# A minibinder against an SOS response-associated peptidase

The target is an SOS response-associated peptidase from Sphingomonadales, or possibly one domain of it.

Target sequence: MSVTATPFDSDAPLGATRPIIRRNPEDVDELEMIEARWGSNPRFSDGVNYRFVRSEGQTFPSHRCLMPASEFHMKVGRKRYRVMLDSGQHFYLAGVWEPPMGTDSDLPFFRIVTVAANIEVAPFQDRHGAILFPRQVMHWLDRTLSNEELLITPPRNTFIVEQI

Starting binder, 72 residues: MDEEDELSIRIKMKRDGDKVVITVSMERRSSNGGVRRVTLTHVVKNDPREIRDEILLLLRVALDLLESRRRR

Computed backbone of the complex, before any changes:
């Protein structure tokens, strides 16, 4: 089980690639896993590259993706921390993708949707990626449950935080 | 009445230059004739460690997607 760890470091350089899952935009009946560039496409963001999008007040009508993860990292000052599910299980982060238009690569860009931090993470940062469990992933991709139901601040005891 | 389920898994790898295209297909068939299917494709470097790690990741993700509720 632990042989395929997929840690996520949100401080990775913008443009660093990670696998994401989306419906194929050229054939919506197909799902695909592809490499995507971390951050927003600078051609669409007035030259500013953003890593995150807040869940509040957003509908996310299209361009949804998932990023598989075993843990995510936080940097607070010079210290680094990892955050894992208390269960030790793998999870997904809700994301959005953008086309590669105007760049030298065919790989899309992606950002992570954030929620207000739960009680275990809040001492370190005020937000974290919206966690999706295996049973929720198609509901996110296909919009078969509301954003209010999917993009939540998780309850107490969801995470374990460890300095690394 | 519990139904027995059959899970079929196919893995296809095709070399494309210095890269490998890996396709994982999963099909779950219930005894009442219901069928759910997921197909995922990913391209990785033609390196044995990357191929192995990618196959394992694709299998985990495909199973999660197959088991999730969805409409087709």

The site combines a target strand, Leu31 to Glu35, with a largely hydrophobic surface that includes Ile21, Tyr92 and the helical stretch from Pro134 to Met138. The binder lays its third strand alongside the former and its helix across the latter. All structures and outcomes described here are computed, and none has been confirmed by experiment. Each mutant is made from, and compared with, the current lead, initially the starting binder.

1. This mutant has glycine in place of Ser68 and tyrosine in place of Arg72. The serine hydrogen-bonds to the target backbone at Arg135 and Met138, while the terminal arginine grazes target Asp29. With these replacements, the binder is predicted to underperform the current lead. Gly68 makes neither bond, and a backbone bond to target Met33 also disappears. The missing hydroxyl is a likely cause.

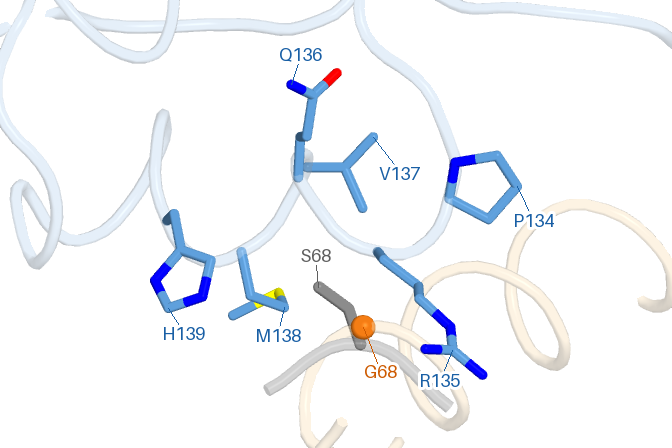
Glycine in place of Ser68, with the old side chain gray, the new residue orange and target Pro134 to His139 blue. Only one of the repeated predictions is pictured each time, with dashes for its possible hydrogen bonds; the text counts only contacts that most of the models share.

2. Arginine replaces Leu56 and serine replaces Leu65, helix residues that rest on target Val3 and on target Val137 and Met138, respectively. Modelling suggests poorer binding. Arg56 only brushes the target and Ser65 keeps just Met138, so reduced hydrophobic contact probably outweighs the small gains nearby.

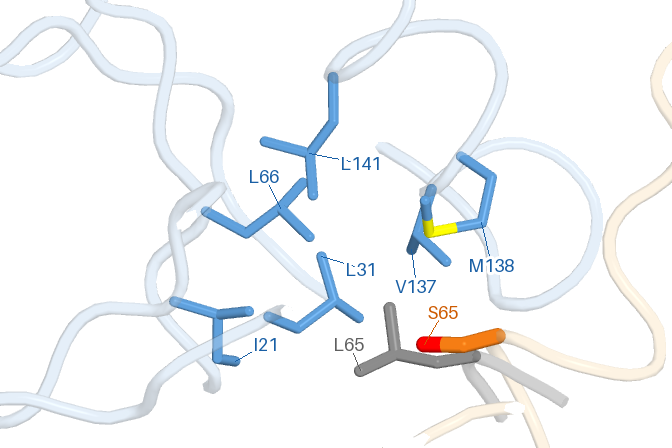
Serine in place of Leu65, near target Leu31, Val137 and Met138.

3. Tyrosines replace Leu57 and Asp64, and lysines replace Arg60 and Arg70. On the target, the leucine touches Thr6 and Met33, the aspartate bonds to Tyr92, the first arginine bonds to Thr4 and His90, and the second is peripheral. Bearing these replacements, the binder is expected to bind far less strongly. It cannot be placed reliably, so crowding by the two rings remains a conjecture.

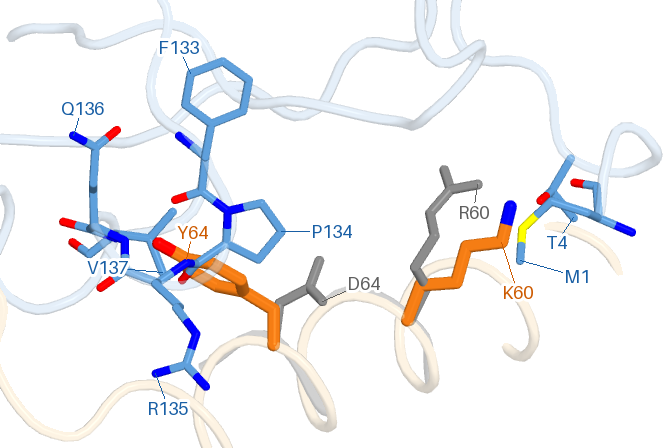
Tyrosine in place of Asp64 and lysine in place of Arg60, laid onto the earlier pose near target Thr4, Pro134 and Arg135.

4. The helix receives asparagine in place of Arg60, alanine in place of Val61, glutamate in place of Asp64 and valine in place of Leu65. The original residues cover much of the site, including target Ile21, His90, Tyr92 and Met138. Predicted affinity falls sharply. No dependable arrangement emerges, and the loss cannot be assigned to any one replacement.

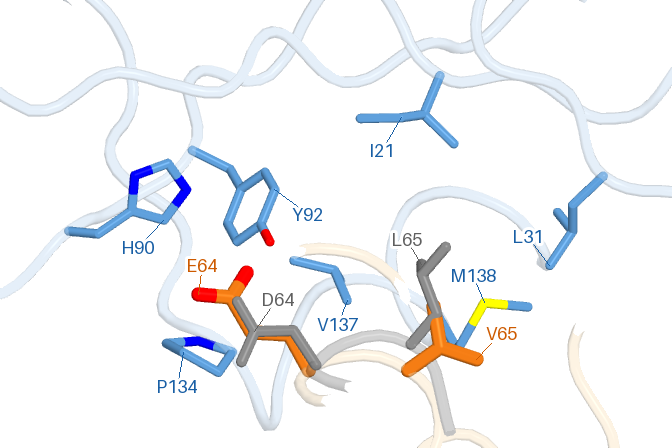
Valine in place of Leu65 and glutamate in place of Asp64, laid onto the earlier pose near target Tyr92, Val137 and Met138.

5. Leucine replaces Val61, which sits against target Ile21, Met33, Pro68 and Tyr92, and histidine replaces Arg71, which has no regular partner. Modelled engagement wanes markedly. Leu61 keeps only Pro68 and Tyr92, and the binder's strand loses its backbone bond to target Met33. His71 makes scant contact, so the likelier cause is that leucine, branching farther from the backbone, fits poorly here.

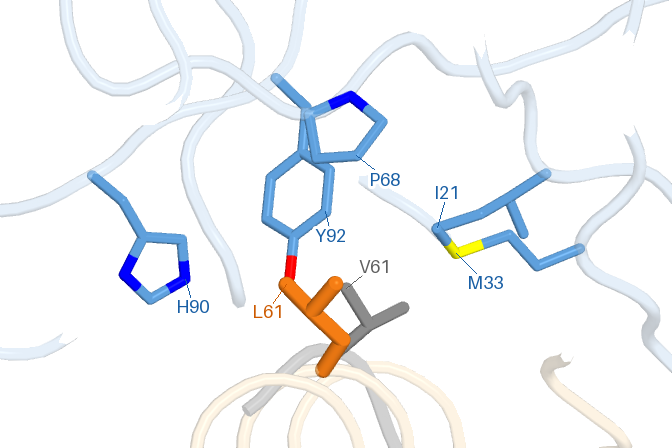
Leucine in place of Val61, among target Ile21, Met33, Pro68 and Tyr92.

6. Lysine replaces Leu57 and threonine replaces Val61, both of which lean on target Met33. Per the model, binding moves downward. Thr61 still meets target Ile21 and Met33, but Lys57 leaves the interface, and binder His42 loses its bond to target Glu35. Polar groups appear ill suited to this hydrophobic patch.

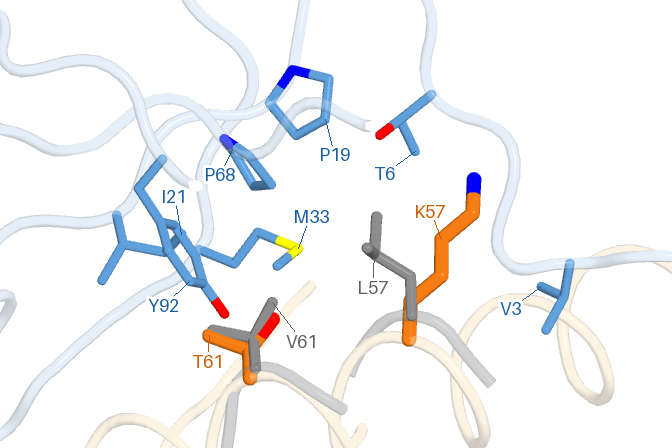
Threonine in place of Val61 and lysine in place of Leu57, near target Thr6, Ile21 and Met33.

7. Phenylalanine replaces Leu65 and glycine replaces Ser68, two neighbours of target Met138. With both in place, the mutant is predicted to trail the current lead. The ring reaches widely, adding target Ile21, Leu31, Leu66, Tyr92 and Leu141, but the serine's hydrogen bonds are gone. Either the extra packing fails to repay them or the ring is itself unhelpful.

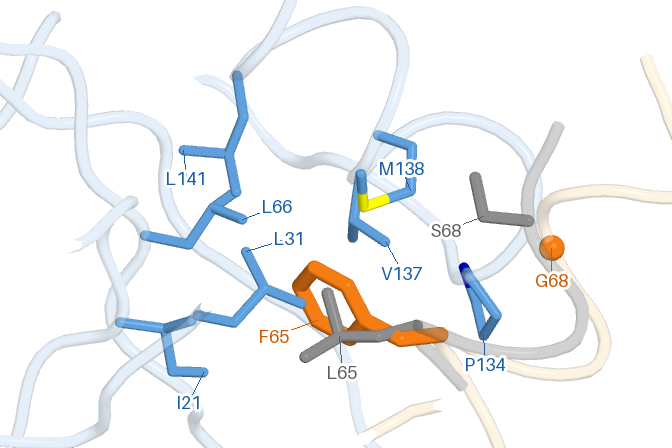
Phenylalanine in place of Leu65 and glycine in place of Ser68, near target Ile21, Met138 and Leu141.

8. Histidine replaces Arg60, which bonds to target Thr4 and His90, and methionine replaces Leu65, which lies on target Val137 and Met138. The calculation points to poorer binding. His60 packs without hydrogen bonding, Met65 trades target Val137 for Ile21 and Leu31, and binder His42 again loses its bond to target Glu35. The contacts do not single out a cause.

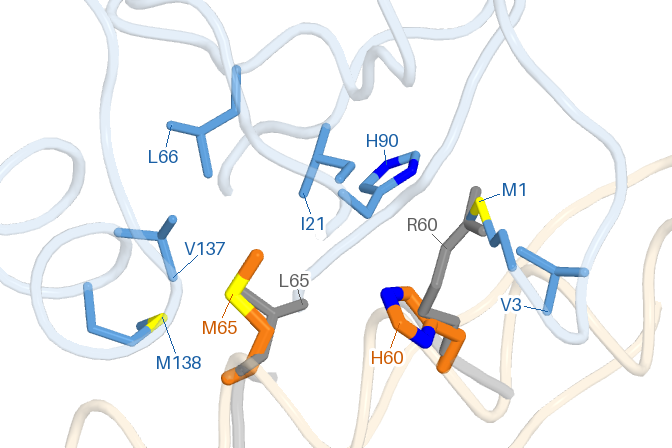
Methionine in place of Leu65 and histidine in place of Arg60, near target Ile21, His90 and Met138.

9. In the third strand, serine replaces Thr41, whose backbone pairs with target Met33, and arginine replaces His42, which hydrogen-bonds to target Glu35. Bearing this pair, the binder is predicted to bind more strongly, and it becomes the current lead. Ser41 preserves the pairing, while Arg42 forms a salt bridge with Glu35. Arginine, unlike histidine, is reliably charged, which plausibly explains the gain, although neither replacement is tested alone.

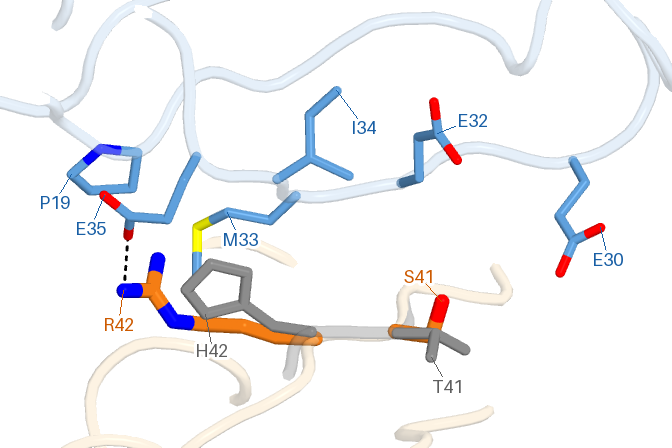
Arginine in place of His42 and serine in place of Thr41, beside target Glu32, Met33 and Glu35.

10. Phenylalanine replaces Arg60, alanines replace Val61 and Ser68, and lysine replaces the peripheral Arg70. On the target, the first three touch His90, the Ile21 and Tyr92 pair, and the backbone around Met138, respectively. Computed affinity drops steeply. Phe60 shifts to target Val3, Ala61 hardly reaches its partners and Ala68 makes no hydrogen bonds, so two anchors probably weaken together.

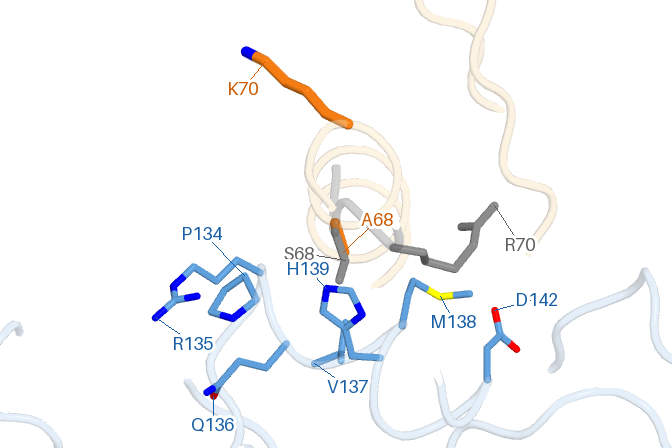
Alanine in place of Ser68 and lysine in place of Arg70, near target Arg135, Met138 and Asp142.

11. Asparagine replaces Glu54, which skims target Met33, and glutamate replaces Leu63, a helix residue with no lasting target contact. Predicted engagement intensifies, and both replacements are carried forward. Neither new residue holds the target, so direct contacts do not explain the result. The effect may be indirect, since binder Thr39 now meets target Glu30 and binder Val61 regains target Met33.

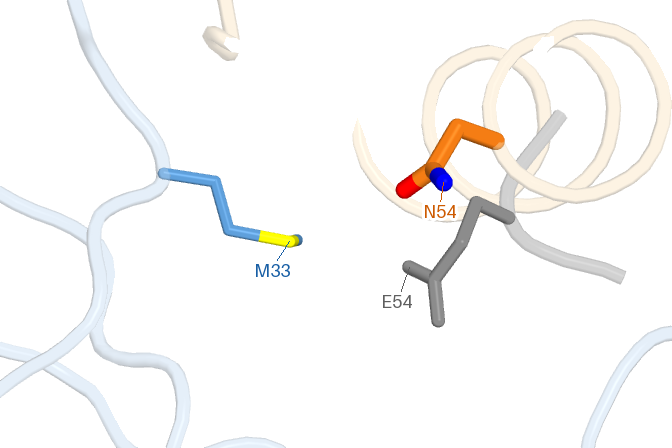
Asparagine in place of Glu54, with target Met33.

12. Glutamine replaces Met26 in the binder's second strand, and valine replaces Leu66 in its helix. Neither original residue consistently meets the target. Per the model, binding moves neither up nor down to any real degree, and the current lead stays. The new residues also lie outside the interface, which probably explains the tolerance.

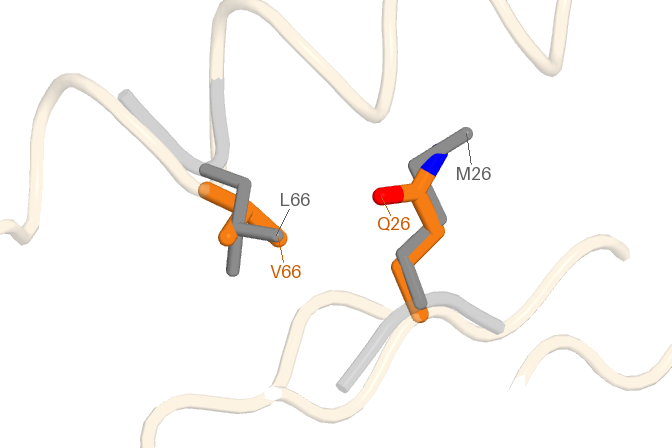
Glutamine in place of Met26 and valine in place of Leu66, with no target residue close enough to draw.

13. Glutamate replaces Asp64, which now bonds to target His90 and Tyr92, and histidine replaces Arg69, which rests on target Met138 near the like-charged Arg23. With these in place, the binder is expected to fall short of the current lead. Glu64 keeps both bonds but no longer packs against Tyr92, and His69 nearly lets go of Met138. Looser packing at either position could be responsible.

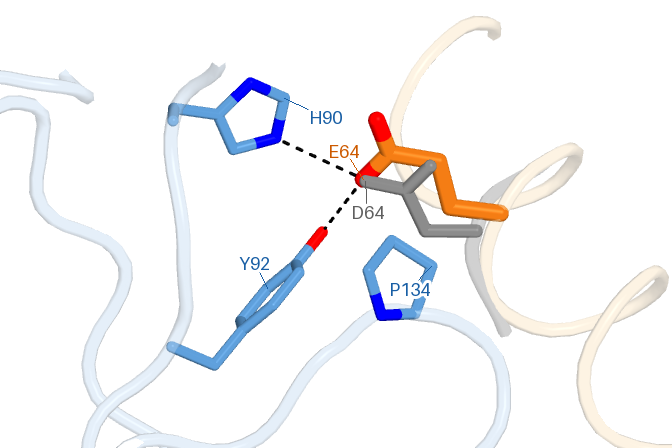
Glutamate in place of Asp64, beside target His90, Tyr92 and Pro134.

14. Histidine replaces Val38, aspartate replaces Ser41, serine replaces Asp64 and tyrosine replaces Glu67. Val38 grazes the target strand and Ser41 pairs with it, while Asp64 bonds to target His90 and Tyr92 and Glu67 forms a salt bridge with target Arg135. Modelling suggests far poorer binding. No trustworthy pose results, though removing two engaged carboxylates and adding one beside an acidic target strand could both be costly.

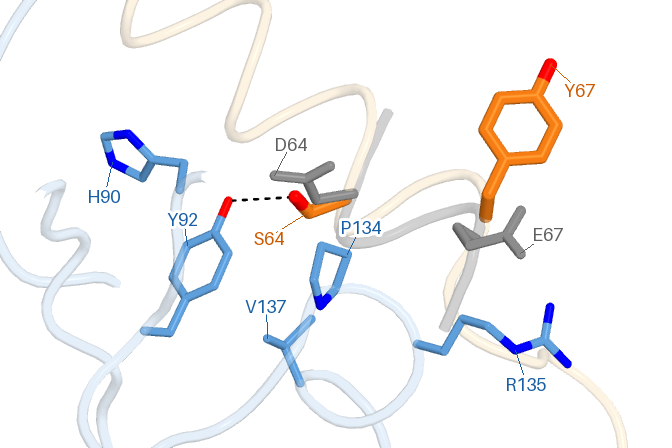
Serine in place of Asp64 and tyrosine in place of Glu67, near target His90, Tyr92 and Arg135.

15. Glutamine replaces Asp64, the partner of target His90, Tyr92 and Pro134, and lysine replaces Arg72, which lightly touches target Arg135 and Leu145. So altered, the binder is predicted to bind less strongly. Gln64 retains only Tyr92, and binder Val61 slips off target Ile21. Together with mutant 13, this suggests that the shorter aspartate fits better.

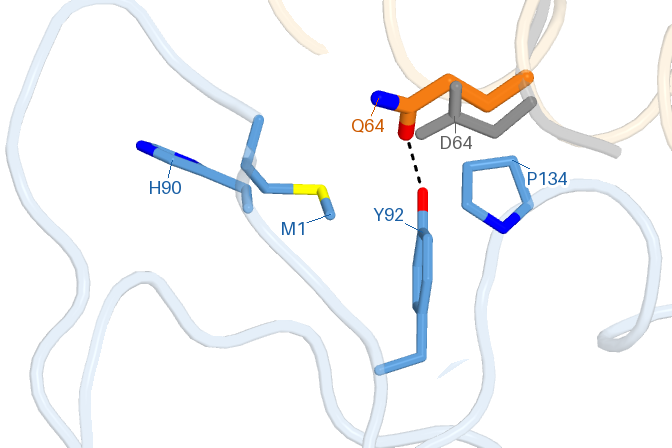
Glutamine in place of Asp64, beside target His90, Tyr92 and Pro134.

16. Tyrosine replaces Thr39 and isoleucine replaces Ser41. Both positions pair with the target strand, and the threonine also touches target Glu30. Computed affinity decreases. The backbone bonds survive and Ile41 takes over the Glu30 contact, but binder Leu65 loses target Leu31. Bulkier strand residues may disturb the seating of the helix.

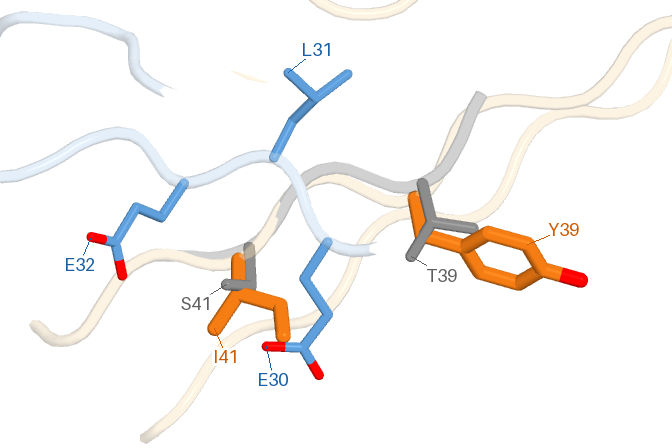
Isoleucine in place of Ser41 and tyrosine in place of Thr39, along target Glu30, Leu31 and Glu32.

17. Isoleucines replace Arg60 and Val61, lysine replaces Arg69 and glutamine replaces the marginal Arg72. Arg60 lies against target His90, Val61 against target Ile21, Met33 and Tyr92, and Arg69 against target Met138. Modelled engagement strengthens, and the mutant becomes the current lead. Ile61 keeps Ile21 and Met33, Lys69 behaves like its predecessor, and Ile60 and Gln72 make little or no contact. The contacts leave the gain unexplained, though isoleucine preserves valine's beta branch and hydrophobicity, a combination that leucine, threonine and alanine lack.

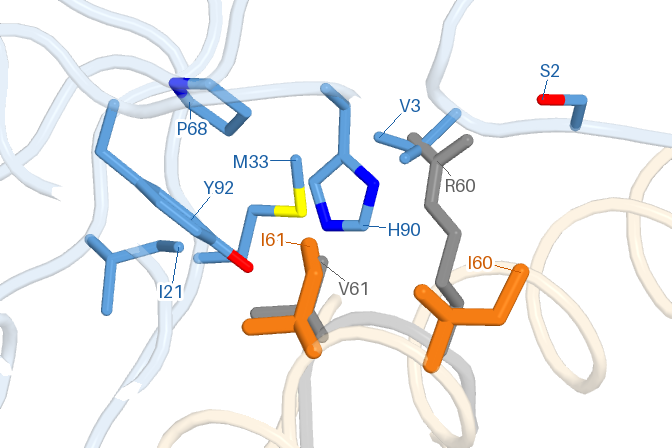
Isoleucines in place of Val61 and Arg60, near target Val3, Ile21, Met33 and His90.

18. In the binder's first strand, isoleucine replaces Arg10 and serine replaces Asp16, neither of which has a stable target partner. Per the model, binding stays about level, and the replacements are not kept. Both positions remain clear of the target, presumably the reason they matter so little.

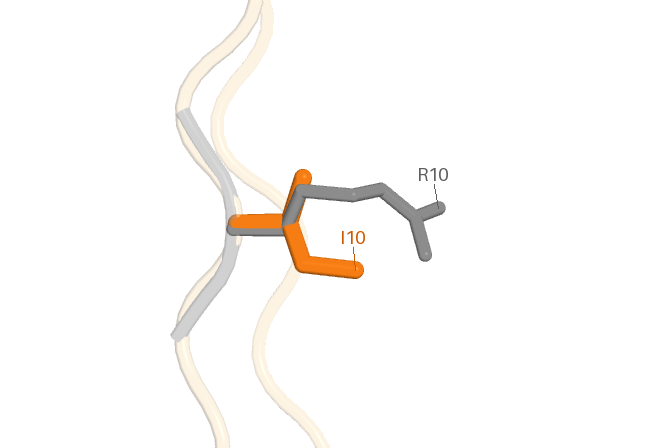
Isoleucine in place of Arg10, with no target residue close enough to draw.

The best design is mutant 17, which also carries the replacements of mutants 9 and 11 and is predicted to bind far better than the starting binder, with a confidently modelled interface.

Final sequence: MDEEDELSIRIKMKRDGDKVVITVSMERRSSNGGVRRVTLSRVVKNDPREIRDNILLLLIIAEDLLESKRRQ

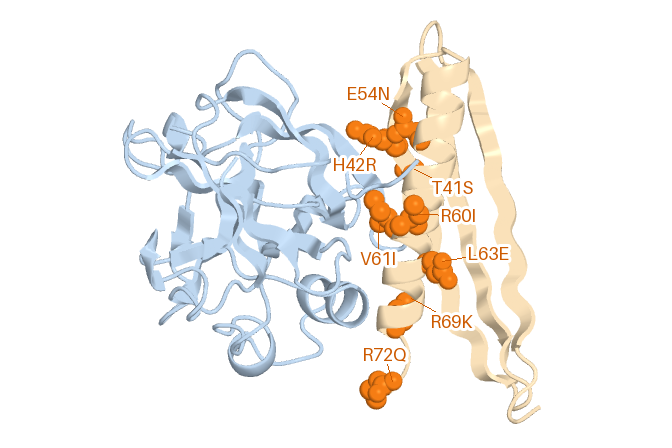
The final complex, with the target pale blue, the binder pale orange and side chains that differ from the start as orange spheres.

The predictions favor a binder that joins strand pairing to helix packing. Along the strand, small residues at positions 39 and 41 bond through their backbones to target Leu31 and Met33, Leu40 covers target Leu31 and Glu32, and arginine at 42 complements target Glu35. On the helix, they favor leucines at 56 to 58 for the target's amino terminus and Met33, a beta-branched hydrophobic residue at 61 for target Ile21 and Met33, and leucine at 65 for target Leu31, Val137 and Met138. Polar partners complete the site: Asp64 for target His90 and Tyr92, Glu67 for target Arg135, and the Ser68 hydroxyl for the backbone of the target helix.

The predictions disfavor polar residues at 57, 61 or 65, leucine or alanine at 61, a longer side chain at 64, loss of the hydroxyl at 68, and bulk at 39 and 41. Because every mutant combines replacements, each of these preferences is an inference about its position.